Interviewer: The target is a putative tRNA (cytidine(34)-2'-O)-methyltransferase from a Cloacimonadota bacterium, possibly one domain of it: MEKIQIALIEPEIPGNTGSIARTCVATDTFLTIVGPIPFDISDKQVRRAGLDYWPHLRHEYLNSFEEFLKKYQNRRLILTSARLGENYSDFKFQKGDILLMGKETMGIEKGFLHSGKHPVVHLPMWGETRSLNLANASTVFLYEAYRQLGFGV

The starting design is a 79-residue minibinder: MELSPEERAELERQRAEDERDAKQLVRILFHRAKGMGPEEAERFLRELYAGFALNSDRLGEAYERYYREERARQERERQ

Where does it sit?

Designer: Its first two helices cover a mostly helical site. The first meets target Y88, S89, E144 and the loop from L123 to N133. The second lies along target T139, V140, Y143 and R147, reaching S19, R22 and T23. These structures and all effects on binding are model predictions, with nothing measured. Each variant is compared with the parent, the best design so far.

Interviewer: What about E to L at position 47 with N to W at 55?

Designer: Both are in binder helix 2. E47 grazes target Y143 and F151, while N55 hydrogen-bonds to target S19, R22 and T23. The pair is computed to be strongly unfavorable, leaving no reliable binding pose. Tryptophan may be too bulky for that polar spot.

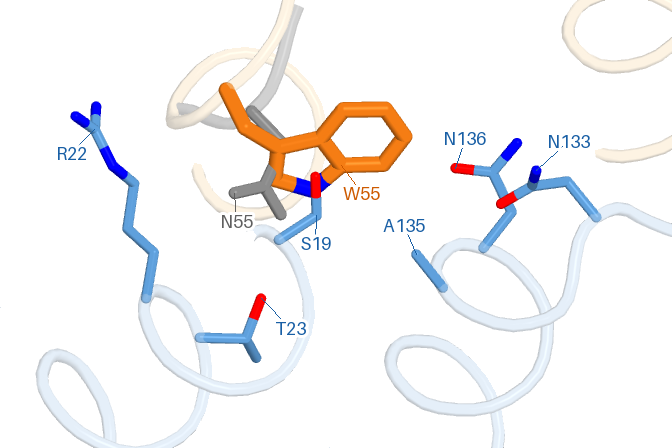
N to W at position 55 near target S19, R22 and T23, with the old side chain gray, the new one orange and target residues blue. The close-ups each come from a single predicted structure, whose polar contacts are dashed; some don't hold up in repeat predictions, and the text doesn't count them.

Interviewer: And E to G at 47 with L to R at 48?

Designer: L48 rests against target Y143, beside the lightly engaged E47. This is computed to be very unfavorable, with no dependable placement. Arginine probably brings charge into a nonpolar patch, and glycine may loosen the helix.

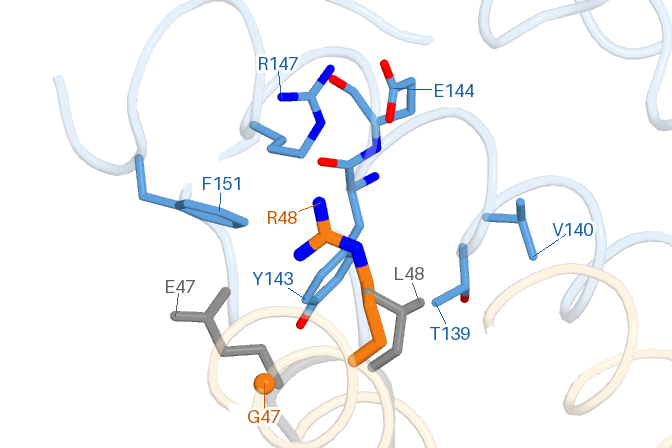
L to R at 48 and E to G at 47, overlaid on the parent's pose near target V140, Y143 and F151.

Interviewer: R to F at 32 with F to L at 44?

Designer: R32, in helix 1, touches target Y88 and S89 and forms a salt bridge with E144, close to the like-charged R147. F44, in helix 2, leans on that arginine. Together the edits are computed to be highly unfavorable, and the pose becomes uncertain. Phenylalanine cannot hydrogen-bond to target E144, which may contribute.

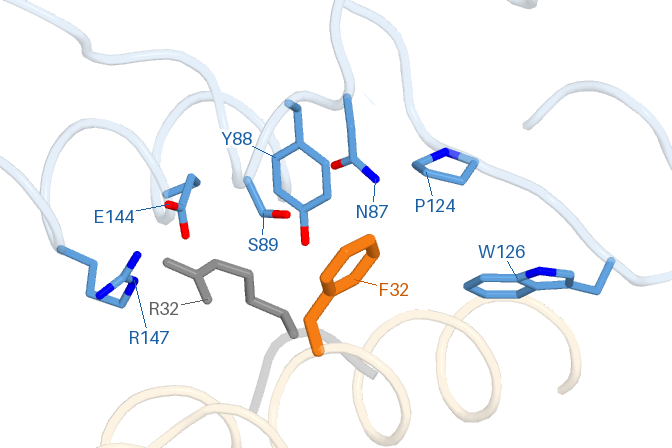
R to F at 32 near target Y88, S89, E144 and R147.

Interviewer: D to E at 21 with R to H at 32?

Designer: D21, in helix 1, touches target L132 and hydrogen-bonds to N136 and the N133 backbone. R32 has its salt bridge. The variant is computed to be favorable and becomes the parent. E21 keeps those bonds and adds packing against target N133. H32 hydrogen-bonds to target E144, plausibly satisfying it without repelling R147. Binder L29 also gains contact with target V140.

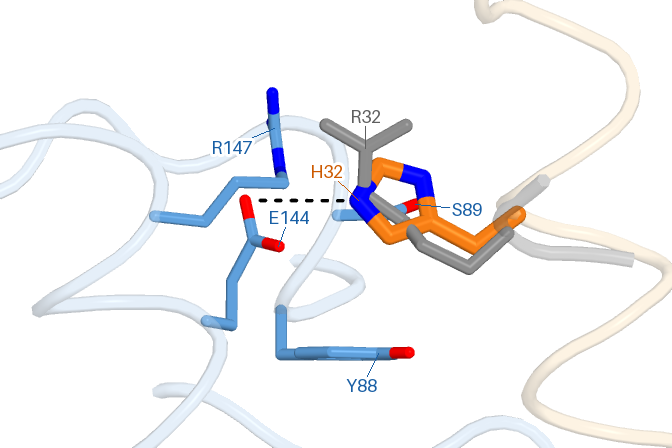
R to H at 32 near target Y88, S89, E144 and R147.

Interviewer: H to Y at 32 with F to T at 52?

Designer: H32 bonds to target E144, and F52, in helix 2, covers target T139 and V140. The result is computed to be severely unfavorable, without a trustworthy pose. Threonine likely leaves that surface exposed, or tyrosine may be too large.

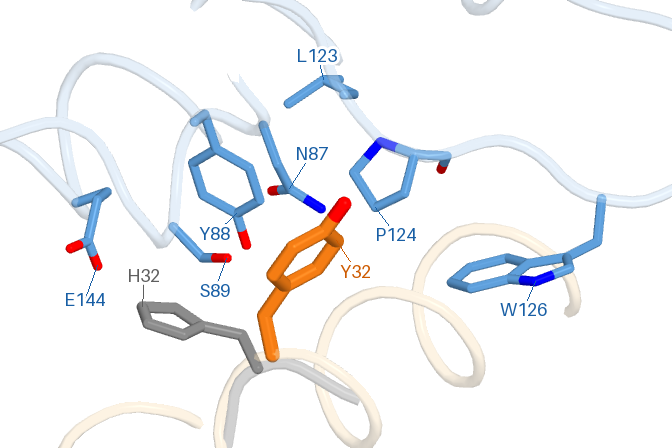
H to Y at 32, overlaid on the parent's pose near target Y88, S89 and E144.

Interviewer: M to L at 36 with E to A at 47?

Designer: M36, in a binder loop, contacts target R147, and E47 now lies against target Y143 and F151. These edits are computed to be favorable, so both carry forward. L36 keeps its contact, A47 meets target Y143 and V153, and binder E40 settles against R147. A small, uncharged side chain may suit that hydrophobic edge.

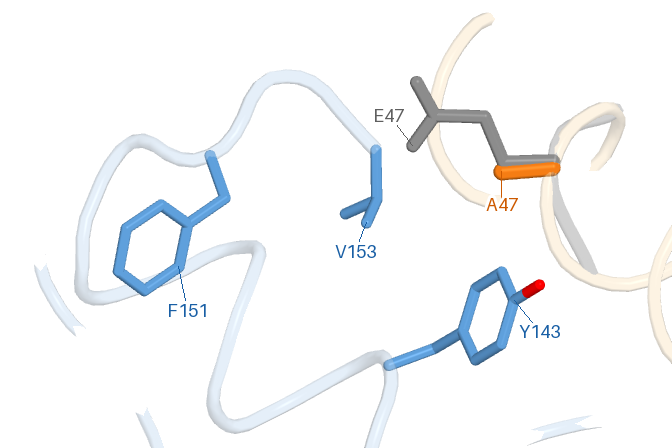
E to A at 47 near target Y143, F151 and V153.

Interviewer: L to V at 36 with L to G at 59?

Designer: L36 sits against target R147, while L59, in helix 3, brushes target N136. The combination is computed to be strongly unfavorable. V36 hardly reaches the arginine, G59 has no lasting contact, and binder L54 loses target R22. Lost reach or a destabilized helix could be responsible.

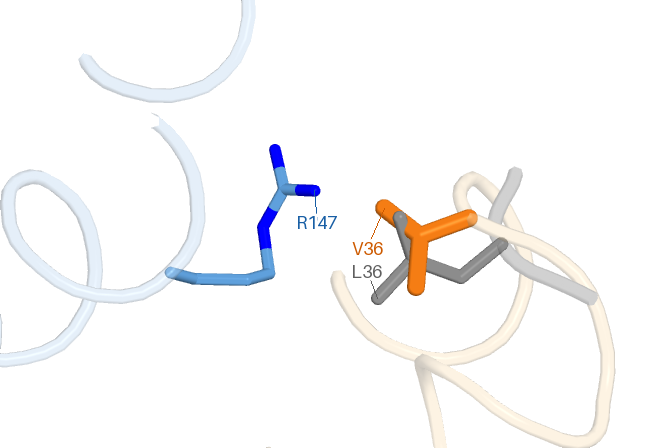
L to V at 36 beside target R147.

Interviewer: H to R at 32 with F to T at 44?

Designer: H32 bonds to target E144, and F44 packs against E144 and R147. This one is computed to be unfavorable. R32 regains the salt bridge along with its closeness to target R147, which T44 only skims. Repulsion and thinner packing may both matter.

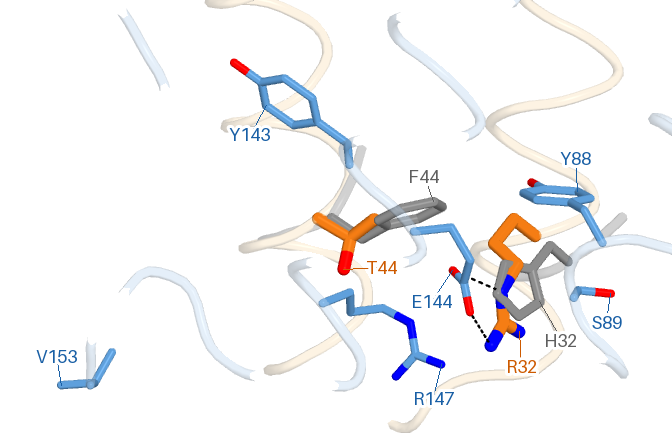
H to R at 32 and F to T at 44 near target Y88, E144 and R147.

Interviewer: N to I at 55 with Y to F at 63?

Designer: N55 touches target S19 and hydrogen-bonds to T23. Y63, in helix 3, has no regular target partner. The effect is computed to be neutral, so the parent stays. I55 keeps the S19 contact without the hydrogen bond, suggesting that bond is dispensable.

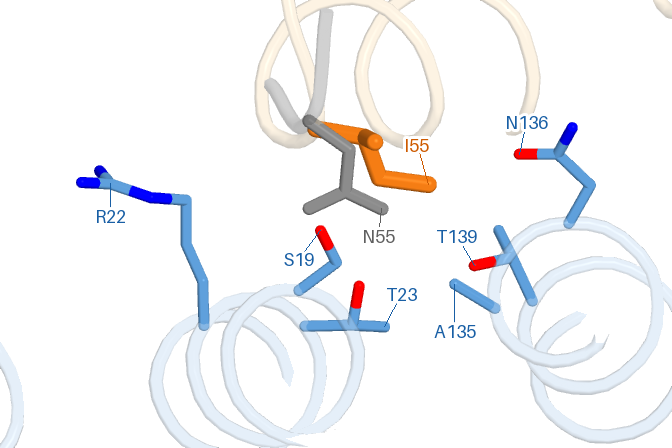
N to I at 55 near target S19, R22 and T23.

Interviewer: R to K at 20 with L to M at 59?

Designer: R20, in helix 1, makes no lasting target contact, and L59 grazes target N136. The pair is computed to be about neutral. K20 and M59 behave like the residues they replace, as expected for conservative edits at the margins.

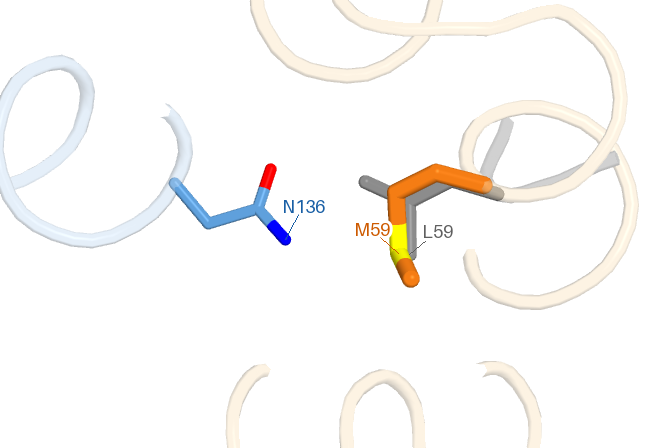
L to M at 59 beside target N136.

Interviewer: E to D at 21 with L to M at 36?

Designer: E21 bonds to target N133 and N136, and L36 contacts R147. Reverting both is computed to make little difference. D21 retains the hydrogen bonds and M36 the contact. That suggests the earlier gains owe more to binder H32 and A47.

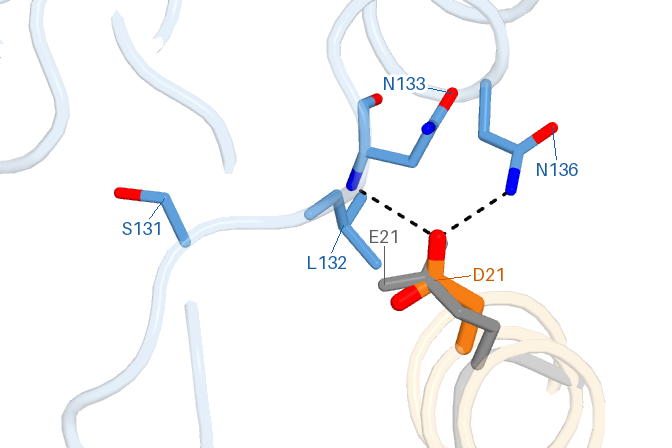
E to D at 21 near target L132, N133 and N136.

Interviewer: E to D at 21 with H to R at 32?

Designer: E21 holds target N133 and N136, while H32 holds E144. This reversion is computed to be unfavorable. D21 again keeps its bonds, and R32 again approaches target R147. Since aspartate is tolerated in the previous variant, arginine is the likely cause, despite its salt bridge.

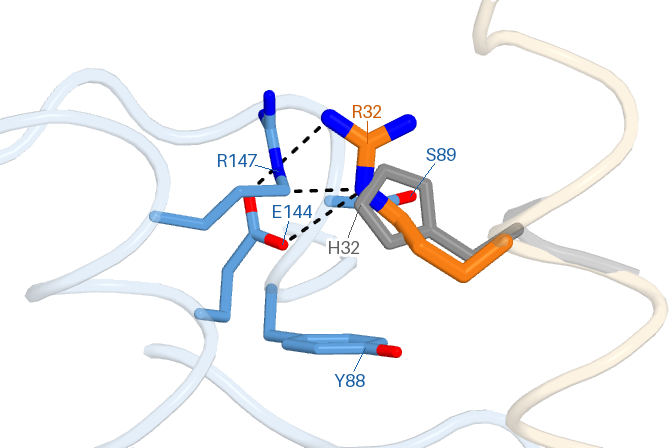
H to R at 32 near target Y88, S89, E144 and R147.

Interviewer: F to W at 52 with L to Q at 59?

Designer: F52 lies over target T139 and V140, and L59 just reaches N136. The edits are computed to be heavily unfavorable, and no convincing pose emerges. Tryptophan may overfill the space, or glutamine may disturb the binder's own packing.

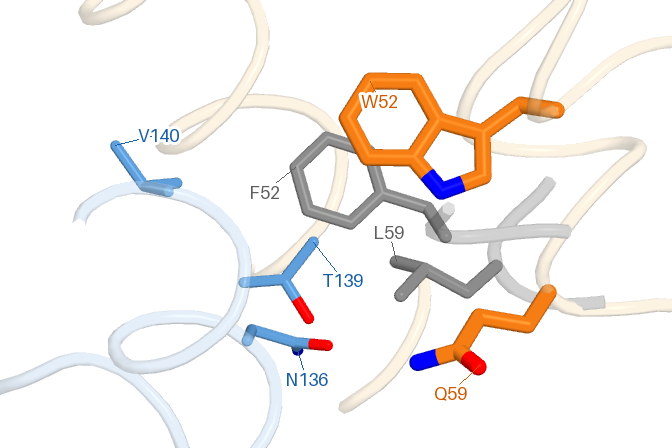
F to W at 52 and L to Q at 59, overlaid on the parent's pose near target N136, T139 and V140.

Interviewer: A to E at 9 with N to V at 55?

Designer: A9, in helix 1, lies off the interface, while N55 meets target S19 and T23. The change is computed to be essentially neutral. E9 finds no steady partner, and V55 bonds through its backbone to target R22. Asparagine again seems replaceable.

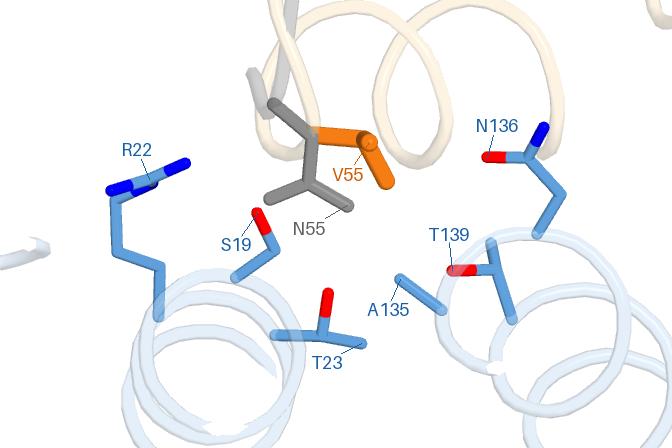
N to V at 55 near target S19, R22 and T23.

Interviewer: L to F at 36 with N to S at 55?

Designer: L36 contacts target R147, and N55 contacts S19 and T23. Here the outcome is computed to be very unfavorable. F36 still meets the arginine, but S55 only brushes target S19 and N136. Serine may be too small or phenylalanine too large; the contacts don't settle it.

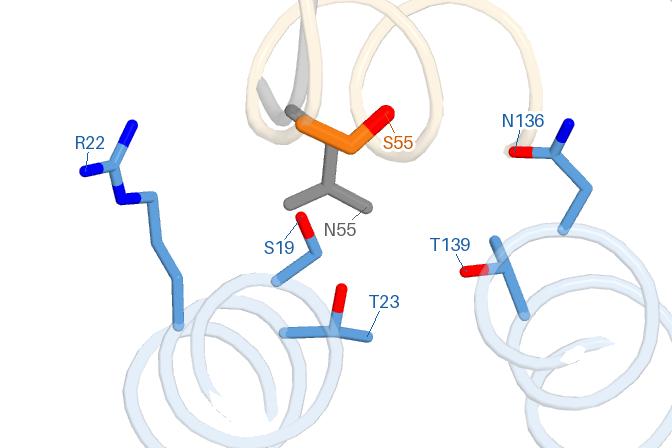
N to S at 55 near target S19, T23 and N136.

Interviewer: E to P at 21 with R to N at 27?

Designer: E21 bonds to target N133 and N136, and R27, also in helix 1, lies against target W126. This variant is computed to be strongly unfavorable. P21 loses the hydrogen bonds, N27 scarcely reaches W126, and binder Q24 loses its bond to that residue's backbone. Proline probably distorts the helix too.

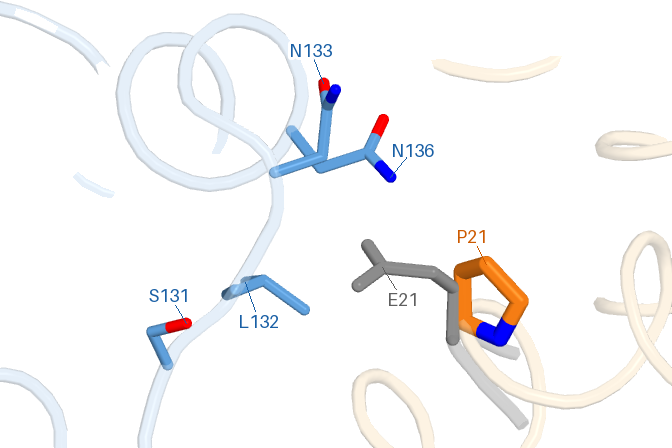
E to P at 21 near target L132, N133 and N136.

Interviewer: E to Q at 40 with G to Y at 51?

Designer: In helix 2, E40 forms a salt bridge with target R147, and G51 lightly touches T139 and Y143. The pairing is computed to be highly unfavorable. Q40 keeps a hydrogen bond to R147, and Y51 bonds to target T23, but binder L48 loses T139 and L54 loses R22. The ring may wedge the surfaces apart, and the lost charge may add to the cost.

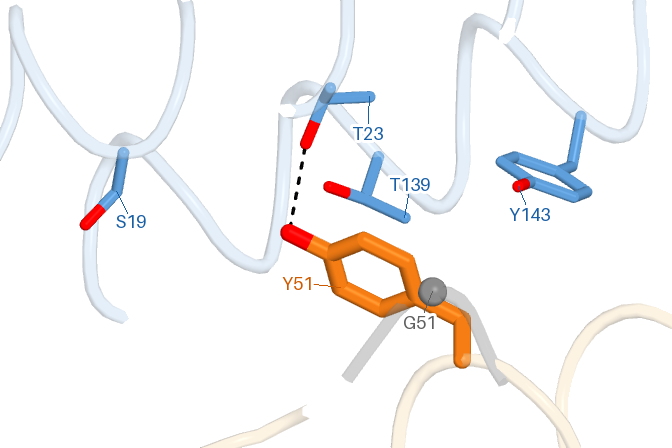
G to Y at 51 near target S19, T23, T139 and Y143.

Interviewer: A to E at 47 with L to D at 48?

Designer: A47 touches target Y143 and V153, and L48 covers T139, V140 and Y143. These edits are computed to be severely unfavorable, with no credible pose. Earlier designs dock with E47, so burying aspartate at 48 is the likelier problem.

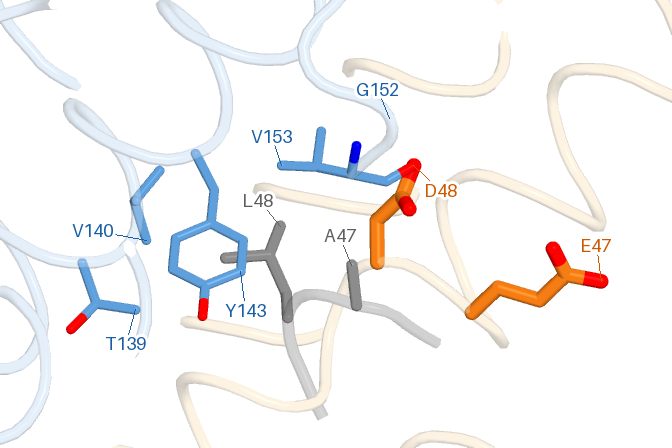
L to D at 48 and A to E at 47, overlaid on the parent's pose near target V140, Y143 and V153.

Interviewer: Which design comes out best?

Designer: The one carrying D to E at 21, R to H at 32, M to L at 36 and E to A at 47. It is computed to be far more favorable than the start, with a confidently predicted interface: MELSPEERAELERQRAEDEREAKQLVRILFHHAKGLGPEEAERFLRALYAGFALNSDRLGEAYERYYREERARQERERQ

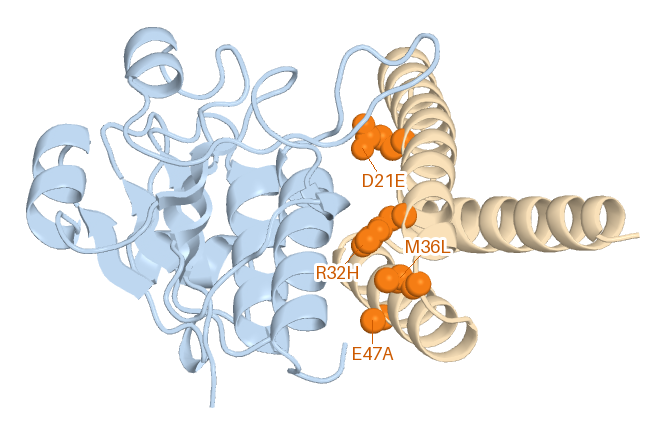
The final complex, with the target pale blue, the binder pale orange and side chains that differ from the start as orange spheres.

Interviewer: What does this target want from a binder?

Designer: On binder helix 1, the predictions favor either acid at 21 for target N133 and N136, and histidine over arginine at 32, where target E144 neighbors R147. They retain Q24, R27, I28 and H31 around target W126.

Along target T139, V140, Y143 and V153, they favor hydrophobic L48 and F52, with small residues at 47 and 51. Around target R147, they favor E40, F44 and leucine or methionine at 36. Binder position 55 accepts asparagine, isoleucine or valine.

They disfavor charge at 48, resizing F52, large rings at 32, 51 or 55, and proline or new glycines within the helices. Because the edits come in pairs, each single-position preference remains an inference.